# Fitting a nanobody to a Rieske domain

How can a binder grip a surface that mixes aromatic rings, charged groups and polar backbone? Burying rings is favorable, but polar atoms stripped of their water need new partners. This site, formed by strands and loops of a Rieske domain-containing protein from Acidobacteriota, poses both problems.

The target sequence: MADFVKVADVSEVGPGSVKQITAKGKVIALCNVGGKFYALDNVCVHRGGPLSEGYLDGNKLECPWHAWQYDVHTGAVTFNPSAKVATYEVKVEGSEVLVAV

The starting nanobody: EVQLQASGGGLVQAGGSLRLSCAASGRTFSELTMAWFRQAPGKEREFVTAIGPEADITSYTDSVKGRFTISRDNAKNTVYLEMNSLKPEDTAVYYCATAERLGLFGLRNAERVEYWGQGTQVTVSS

Folding the sequences together gives this model.
């Protein structure tokens, strides 16, 4: 059963930024795309690079190790959509960011 | 420190092909995202294409998609640009480029490039 867990204050993750969070043992890359939040599993499918240490440009998150890029909406690798990371539902309540895990 | 040397330019008729090479110094080449830029007379340098360290991700500016192909040979520390179906508007000095901590997103911006090769002239006549 998935429950929403508070993972950050909105102010901790500015637009265009990505932050590592942990919720119920899952390590997640929390992305702020123009005020909307998206949450992806943090482990790049290529060789395990930490997506939260990468670079966000629009709705794409680039892994810092080998530049694989992910669509933050779907978790899919841009050049190979059959490869993807898990995504998690995010909601904002007041100043709090919550992720369903 | 990275040193880059581009070569392979020349004069070609419209519709023709050229292959550019950019030789890089240093053992870190296989960790670098590599890019090609070009500069036409009187214009600013513009992004053409880039390739990730393992060649599994590339990006191209719209005007060259389907005509240009970037590739790399990490054993030879070399990046290539195969240019087909050349047009007069492709006439420019072509530069290879990189930076130590930028991926494809960062290297689209010429101001963030840390290392430029010497340019090689490509001239496409009608």
């Amino acid at each position: 059963m998935a429950d929403f867990v508070k993972v950050a204050d909105v102010s901790e993750v500015g637009p265009g930024s990505v932050k590592q969070i942990t919720a119920k043992g899952k390590v997640i890359a929390l992305c702020n795309v123009g005020g909307k939040f998206y949450a992806l599993d943090n482990v790049c499918v290529h060789r395990g690079g930490p997506l939260s240490e990468g670079y966000l440009d629009g709705n794409k998150l680039e892994c810092p190790w080998h530049a694989w890029q992910y669509d933050v909406h779907t978790g899919a690798v841009t050049f190979n959509p059959s490869a993807k990371v898990a995504t998690y539902e995010v909601k904002v309540e007041g100043s709090e960011v919550l992720v369903a895990v | 420190e990275v040193q880059l040397q581009a070569s392979g330019g020349g004069l070609v008729q419209a519709g023709g092909s050229l292959r550019l090479s950019c030789a890089a110094s240093g053992r870190t080449f296989s960790e670098l995202t590599m890019a090609w830029f070009r500069q036409a007379p009187g214009k600013e340098r513009e992004f053409v294409t880039a390739i990730g360290p393992e060649a599994d991700i590339t990006s191209y500016t719209d005007s060259v998609k389907g005509r240009f192909t970037i590739s790399r040979d990490n054993a030879k520390n070399t990046v290539y640009l195969e240019m087909n179906s050349l047009k007069p508007e492709d006439t420019a000095v072509y530069y290879c480029a990189t930076a130590e901590r930028l991926g494809l997103f960062g290297l689209r911006n010429a101001e963030r490039v840390e290392y430029w090769g010497q340019g090689t002239q490509v001239t496409v006549s009608s």

All structures and binding changes here come from computed predictions, not measurements. Numbering runs sequentially along each chain and follows no antibody scheme. Every swap is in the binder, and each variant is built on and compared with the current lead, initially the starting nanobody.

The binder begins with its CDR2 loop against the target's His66, Trp68 and Phe79, and its CDR3 loop against the target's Asp57, Lys60 and Glu62.

## 1. Arg101His

Arg101, in CDR3, only grazes the target's Tyr55. With Arg101His installed, the nanobody is predicted to be an equivalent binder, so the lead stays. Histidine forms a backbone-mediated hydrogen bond with that tyrosine, apparently for little net gain.

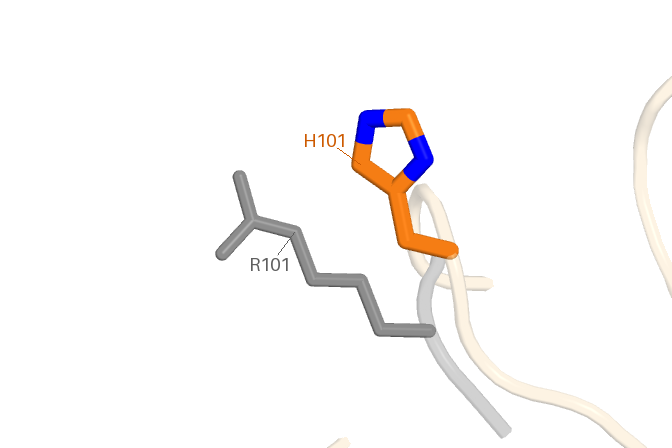
Arg101His, with no target residue near enough to draw; close-ups show old side chains in gray, new ones in orange and target residues in blue. The close-ups each come from a single predicted structure, whose polar contacts are dashed; only those that persist from model to model count as bonds in the text.

## 2. Leu102Ile

Leu102, in CDR3, has no persistent contact with the target. Carrying Leu102Ile, the binder is predicted to bind better and becomes the current lead.

Ile102 makes a backbone-to-backbone hydrogen bond with the target's Pro64. Binder Phe105 gains contact with target Leu56, and binder Arg112 lies against and hydrogen-bonds to target Tyr55, though binder Asp56 stops nestling against target Trp68. The benefit may come from reseating the loop in this background.

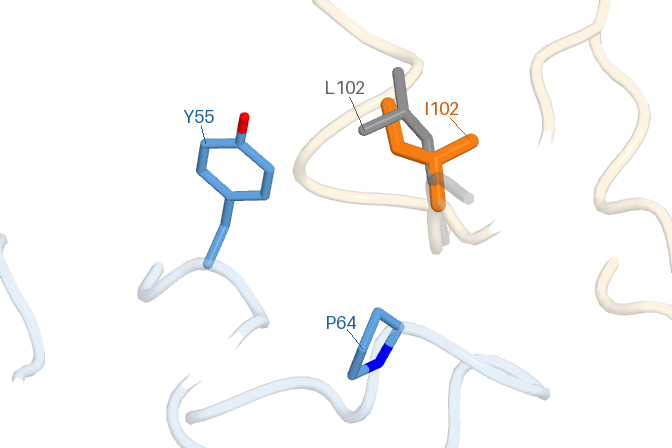
Leu102Ile near target Tyr55 and Pro64, with the old binder overlaid on the new pose.

## 3. Ser30Asp + Gly52Ser + Arg101His

Ser30, in CDR1, makes no lasting contact. Gly52, in CDR2, brushes the target's Ala67, and Arg101 now rests on the target's Trp65. If you make these swaps together, predicted binding goes up, and all three enter the current lead.

Asp30 stays unengaged, Ser52 skims target His66 and Ala67, and His101 keeps the tryptophan contact. These small differences neither explain the gain nor single out a swap.

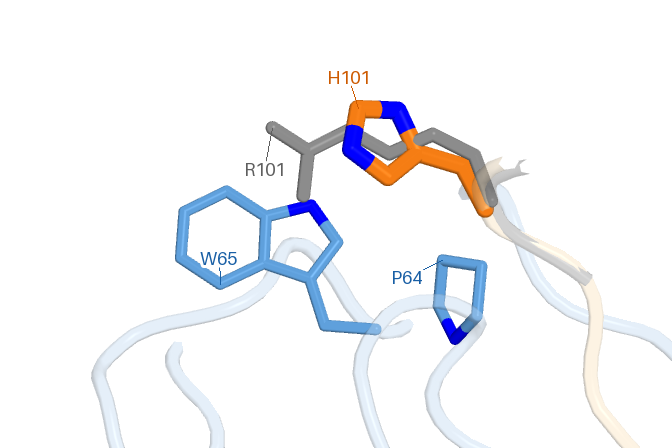
Arg101His beside target Pro64 and Trp65.

## 4. Pro53Phe + Ile57Phe + Arg112Phe

In CDR2, Pro53 sits against the target's His66 and Ile57 against its Gln69; in CDR3, Arg112 holds the target's Tyr55. Three phenylalanines in their place greatly weaken predicted binding.

Each ring finds a partner, with Phe57 spanning target Ala67, Trp68, Gln69 and Phe79, and binder Glu31 gains a salt bridge to target Arg47. But the Tyr55 hydrogen bond disappears, and binder Asp56 leaves target Phe79. Added contact need not mean better fit, though no single swap can be blamed.

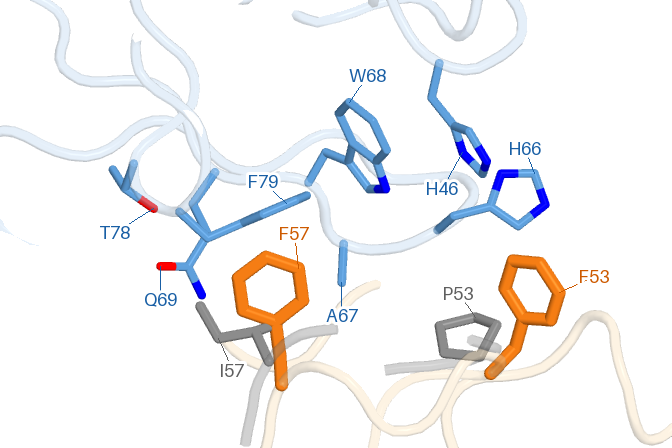
Ile57Phe and Pro53Phe near target His66, Trp68, Gln69 and Phe79.

## 5. Pro53Ser + Gly106Trp + Arg112Tyr

Pro53 meets the target's His66, Gly106 in CDR3 skims its Tyr55 and Glu62, and Arg112 bonds to that same tyrosine. Against the target, this variant is predicted to perform far worse than the current lead. No reliable binding geometry emerges. Tryptophan may not fit the glycine's space, but losing proline's rigidity or arginine's bond could also matter.

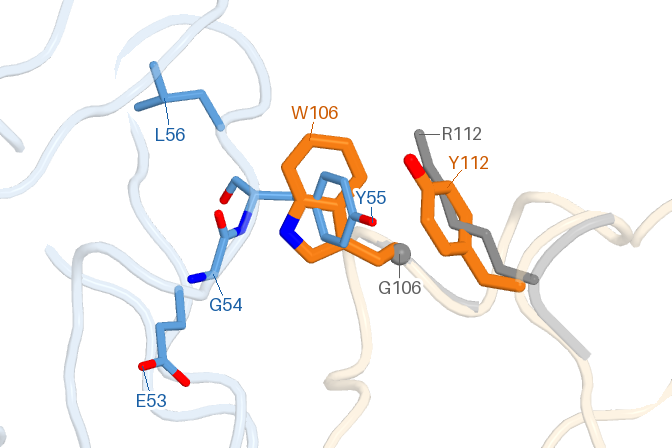
Gly106Trp and Arg112Tyr overlaid on the earlier pose, near target Glu53, Gly54, Tyr55 and Leu56.

## 6. Leu104Phe

Leu104, in CDR3, hydrogen-bonds through backbone to the target's Glu62. As modelled, Leu104Phe is a loss for binding. The bond survives and the ring reaches target Ala67, but binder Asp56 loses target Phe79 and binder Ile57 loses target Gln69. The larger side chain probably nudges CDR2 out of place.

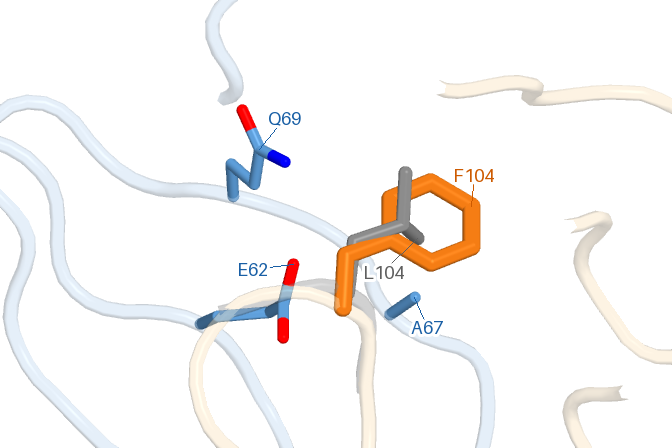
Leu104Phe beside target Glu62, Ala67 and Gln69.

## 7. Ser52Tyr + Asp56Gly + Leu104Ala

Ser52 lies near the target's His66 and Ala67, Asp56 bonds to its Trp68 and touches its Phe79, and Leu104 bonds to its Glu62. With these swaps installed, the nanobody is expected to be a far inferior binder. Its placement becomes uncertain, perhaps because one position is crowded while two others are hollowed out.

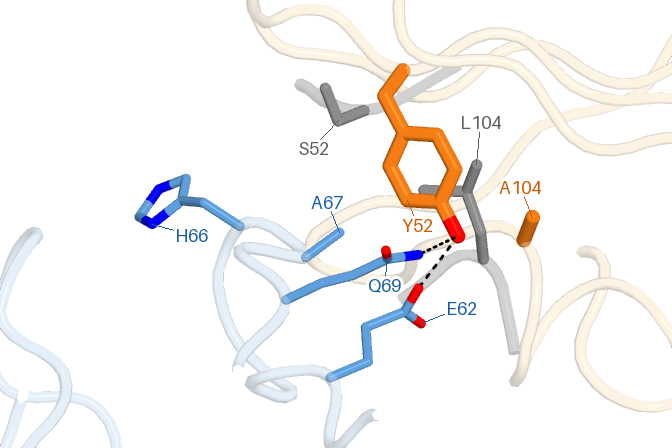
Ser52Tyr and Leu104Ala near target Glu62, His66, Ala67 and Gln69.

## 8. Ile57Val

Ile57 leans on the target's Gln69. Carrying Ile57Val, the binder is predicted to bind like the current lead, which is retained. Valine settles against target Phe79 instead, suggesting that either branched hydrophobic side chain suits this patch.

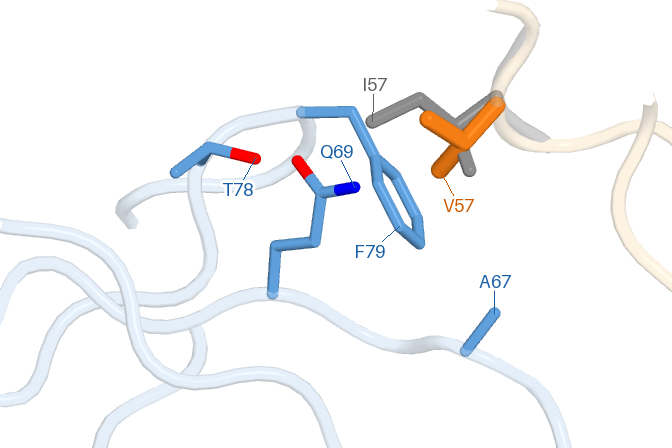
Ile57Val among target Ala67, Gln69, Thr78 and Phe79.

## 9. Ile102Tyr

Ile102 supplies the backbone bond to the target's Pro64. If you make Ile102Tyr, predicted binding falls sharply. Tyrosine holds no stable contact, binder His101 loses target Trp65, and binder Arg112 loses its bond to target Tyr55. The ring seems to unsettle the surrounding loop.

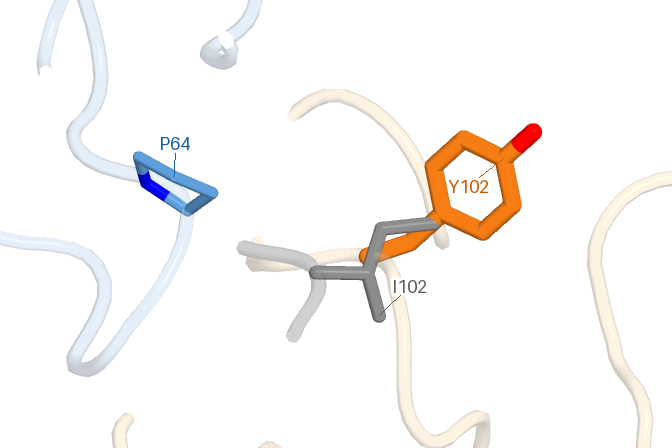
Ile102Tyr beside target Pro64.

## 10. Arg112His

Arg112 both rests against and hydrogen-bonds to the target's Tyr55. Histidine here leaves predicted binding about as it is, and arginine stays. His112 preserves both interactions, so a flat, polar group appears sufficient without arginine's length or fixed charge.

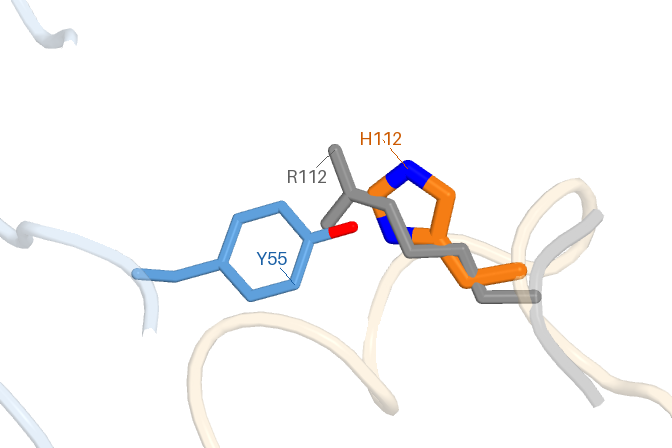
Arg112His against target Tyr55.

## 11. Ser52Pro + Ile57Tyr + Leu104Gln

Ser52 brushes the target's His66 and Ala67, Ile57 contacts its Gln69, and Leu104 bonds to its Glu62. This variant is predicted to perform much worse than the current lead. The model cannot place it with confidence. Proline could distort CDR2, but the accompanying swaps leave the cause open.

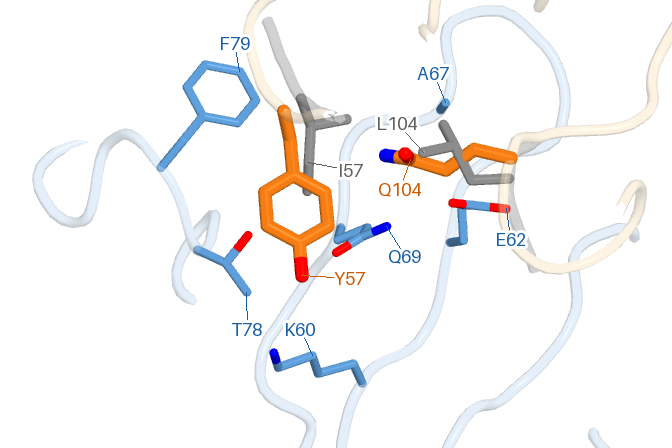
Ile57Tyr and Leu104Gln overlaid on the earlier pose, near target Glu62, Ala67, Gln69 and Phe79.

## 12. His101Leu + Gly103His + Arg112Leu

His101 rests on the target's Trp65, Gly103 in CDR3 skims its Glu62, Cys63, Pro64 and Ala67, and Arg112 holds its Tyr55. By the computation, this trio is a large loss for binding. No dependable complex forms in the model. Histidine may crowd the glycine's space, and Leu112 has no side-chain group for hydrogen bonding.

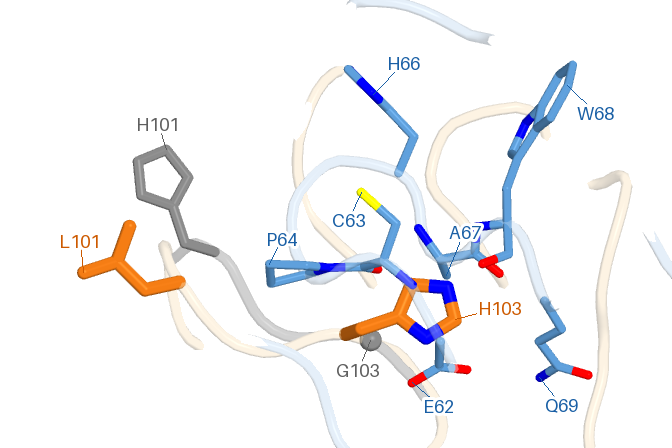
Gly103His and His101Leu overlaid on the earlier pose, near target Glu62, Cys63, Pro64 and Ala67.

## 13. Ile102Phe

Ile102 links by backbone to the target's Pro64. With Ile102Phe installed, the nanobody is predicted to be a much poorer binder. That link vanishes, along with binder His101's contact with target Trp65. Since phenylalanine fares like tyrosine, the trouble is probably the ring's bulk and not the hydroxyl.

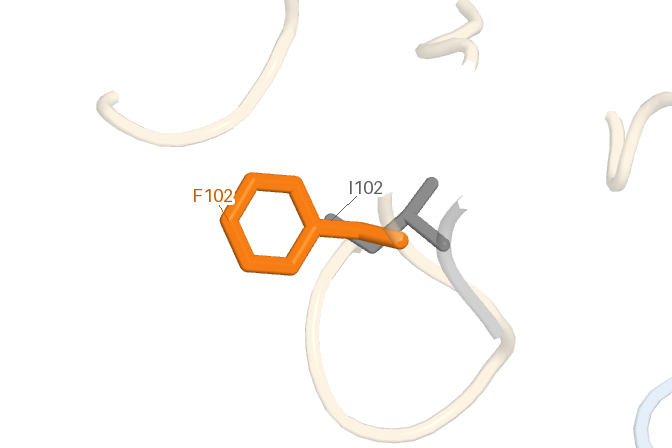
Ile102Phe with the old binder overlaid on the new pose and no target residue near enough to draw.

## 14. Gly103Leu

Gly103 lightly touches the target's Glu62, Cys63, Pro64 and Ala67. Carrying Gly103Leu alone, the binder is predicted to bind far worse, and it has no convincing docked arrangement. Glycine lies between two binder residues that make backbone hydrogen bonds, and likely permits a close approach or a bend that leucine cannot.

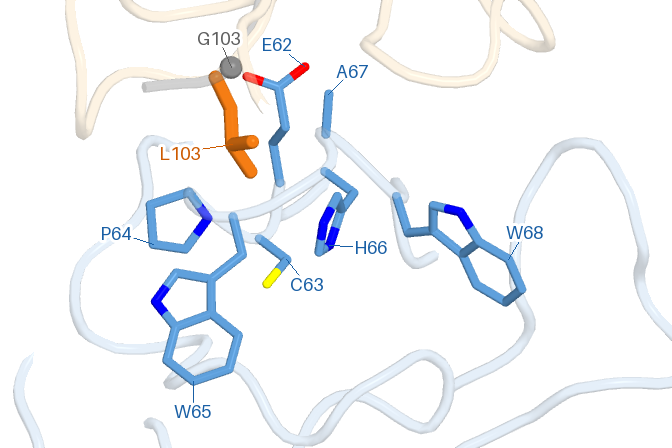
Gly103Leu overlaid on the earlier pose, near target Glu62, Cys63, Pro64 and Ala67.

## 15. His101Arg + Phe105Arg + Ala110Glu

In CDR3, His101 touches the target's Trp65, while Ala110 has no regular partner. Phe105 spreads across the target's Tyr55, Leu56, Asp57, Lys60, Glu62 and Gln69, with a backbone bond to Glu62. If you make these swaps, predicted binding drops steeply.

The pose is left unresolved. Earlier leads accommodate Arg101, so losing Phe105's broad, flat contact is a plausible cause, although it is not tested alone.

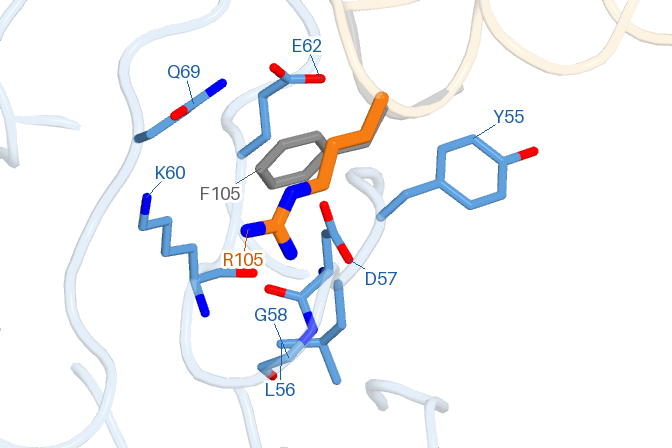
Phe105Arg overlaid on the earlier pose, near target Tyr55, Asp57, Lys60, Glu62 and Gln69.

## 16. Pro53Phe + Ile102Phe + Gly103Glu

Pro53 meets the target's His66, Ile102 bonds to its Pro64, and Gly103 lies near its Glu62. Together, these swaps greatly weaken predicted binding, and no trustworthy pose results. That agrees with the single swaps at 102 and 103; the new glutamate might also repel target Glu62.

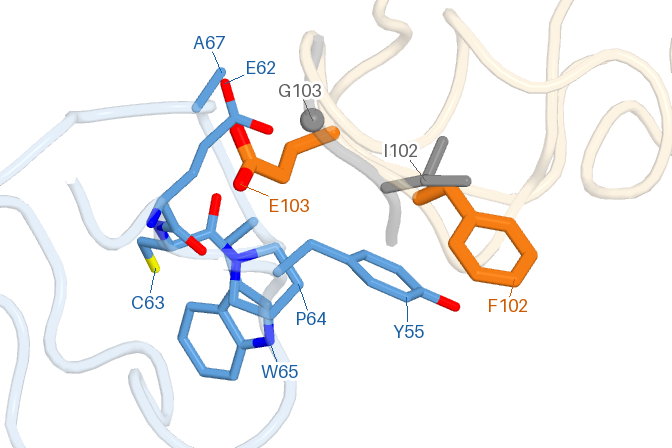
Gly103Glu and Ile102Phe overlaid on the earlier pose, near target Tyr55, Glu62, Pro64 and Trp65.

## 17. His101Trp

His101 lies against the target's Trp65. The His101Trp variant is predicted to perform on par with the current lead, so histidine stays. Tryptophan keeps the same contact. With arginine also accommodated, this position seems to have room for varied flat groups.

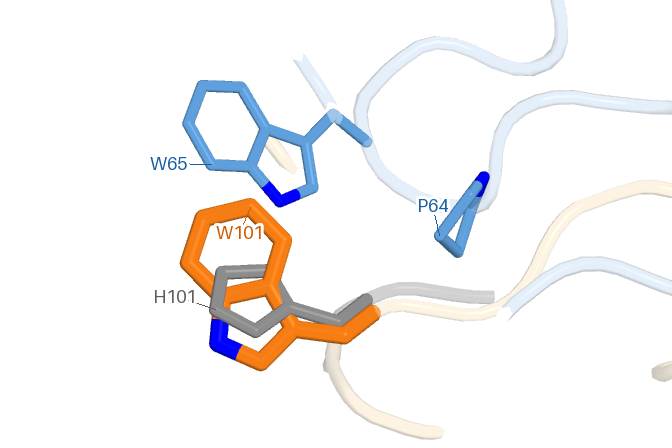
His101Trp beside target Pro64 and Trp65.

## 18. Asp56Ile

Asp56, in CDR2, hydrogen-bonds to the target's Trp68 and touches its Phe79. As modelled, Asp56Ile is a gain for binding, and it joins the current lead.

Isoleucine keeps the Phe79 contact, while binder Glu54 takes over hydrogen bonding to Trp68. A hydrocarbon probably suits the aromatic neighbor better than a carboxylate, which is costly to strip of water.

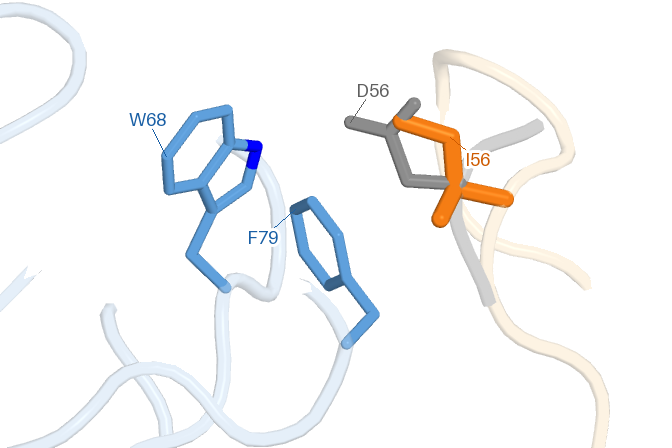
Asp56Ile beside target Trp68 and Phe79.

## 19. Ile102Leu

Ile102 still bonds by backbone to the target's Pro64. With Ile102Leu installed, the nanobody is predicted to be an equivalent binder, and isoleucine stays. Leucine now makes the same bond and also touches target Tyr55. Isoleucine's earlier advantage therefore seems to depend on the surrounding sequence.

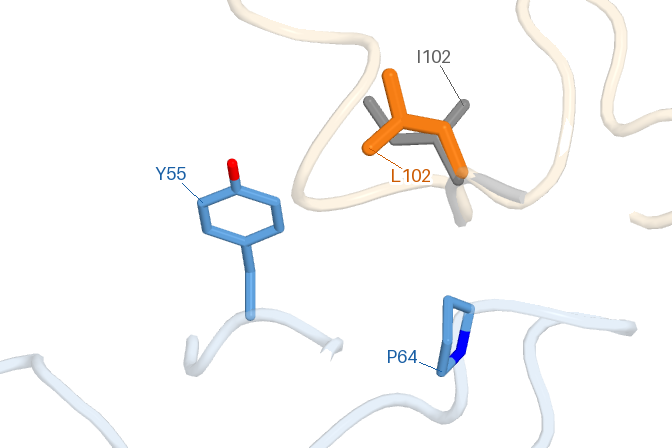
Ile102Leu near target Tyr55 and Pro64.

## What this target wants

The best design is variant 18, carrying Ser30Asp + Gly52Ser + Asp56Ile + Arg101His + Leu102Ile. It is predicted to bind far better than the starting nanobody, with a confidently modelled interface.

Its sequence: EVQLQASGGGLVQAGGSLRLSCAASGRTFDELTMAWFRQAPGKEREFVTAISPEAIITSYTDSVKGRFTISRDNAKNTVYLEMNSLKPEDTAVYYCATAEHIGLFGLRNAERVEYWGQGTQVTVSS

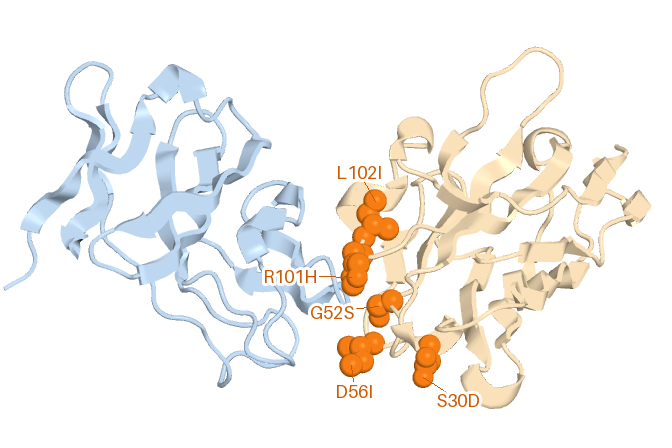
The whole final complex, with the target pale blue, the binder pale orange and side chains that differ from the start as orange spheres.

In CDR3, the predictions favor a close backbone fit along the target's Glu62 to Pro64, with isoleucine or leucine at binder position 102, glycine at 103 and leucine at 104. Binder Phe105 covers the target's strands, and binder Arg108 forms a salt bridge with target Asp57. Position 112 suits a flat hydrogen-bonding group, arginine or histidine, against target Tyr55, while 101 accepts several flat side chains against target Trp65.

In CDR2, they favor branched hydrophobic residues at 56 and 57 beside target Phe79, with binder Glu54 hydrogen-bonding to target His46 and Trp68. Binder Pro53 and CDR1's Glu31 meet target His66. Like Phe105 and Arg108, these last three positions are never varied alone, so their preferences are less certain.

The predictions argue most clearly against aromatic rings at 102, bulk at 103 and, less severely, phenylalanine at 104. They favor side chains that leave the backbone hydrogen bonds intact and both loops seated.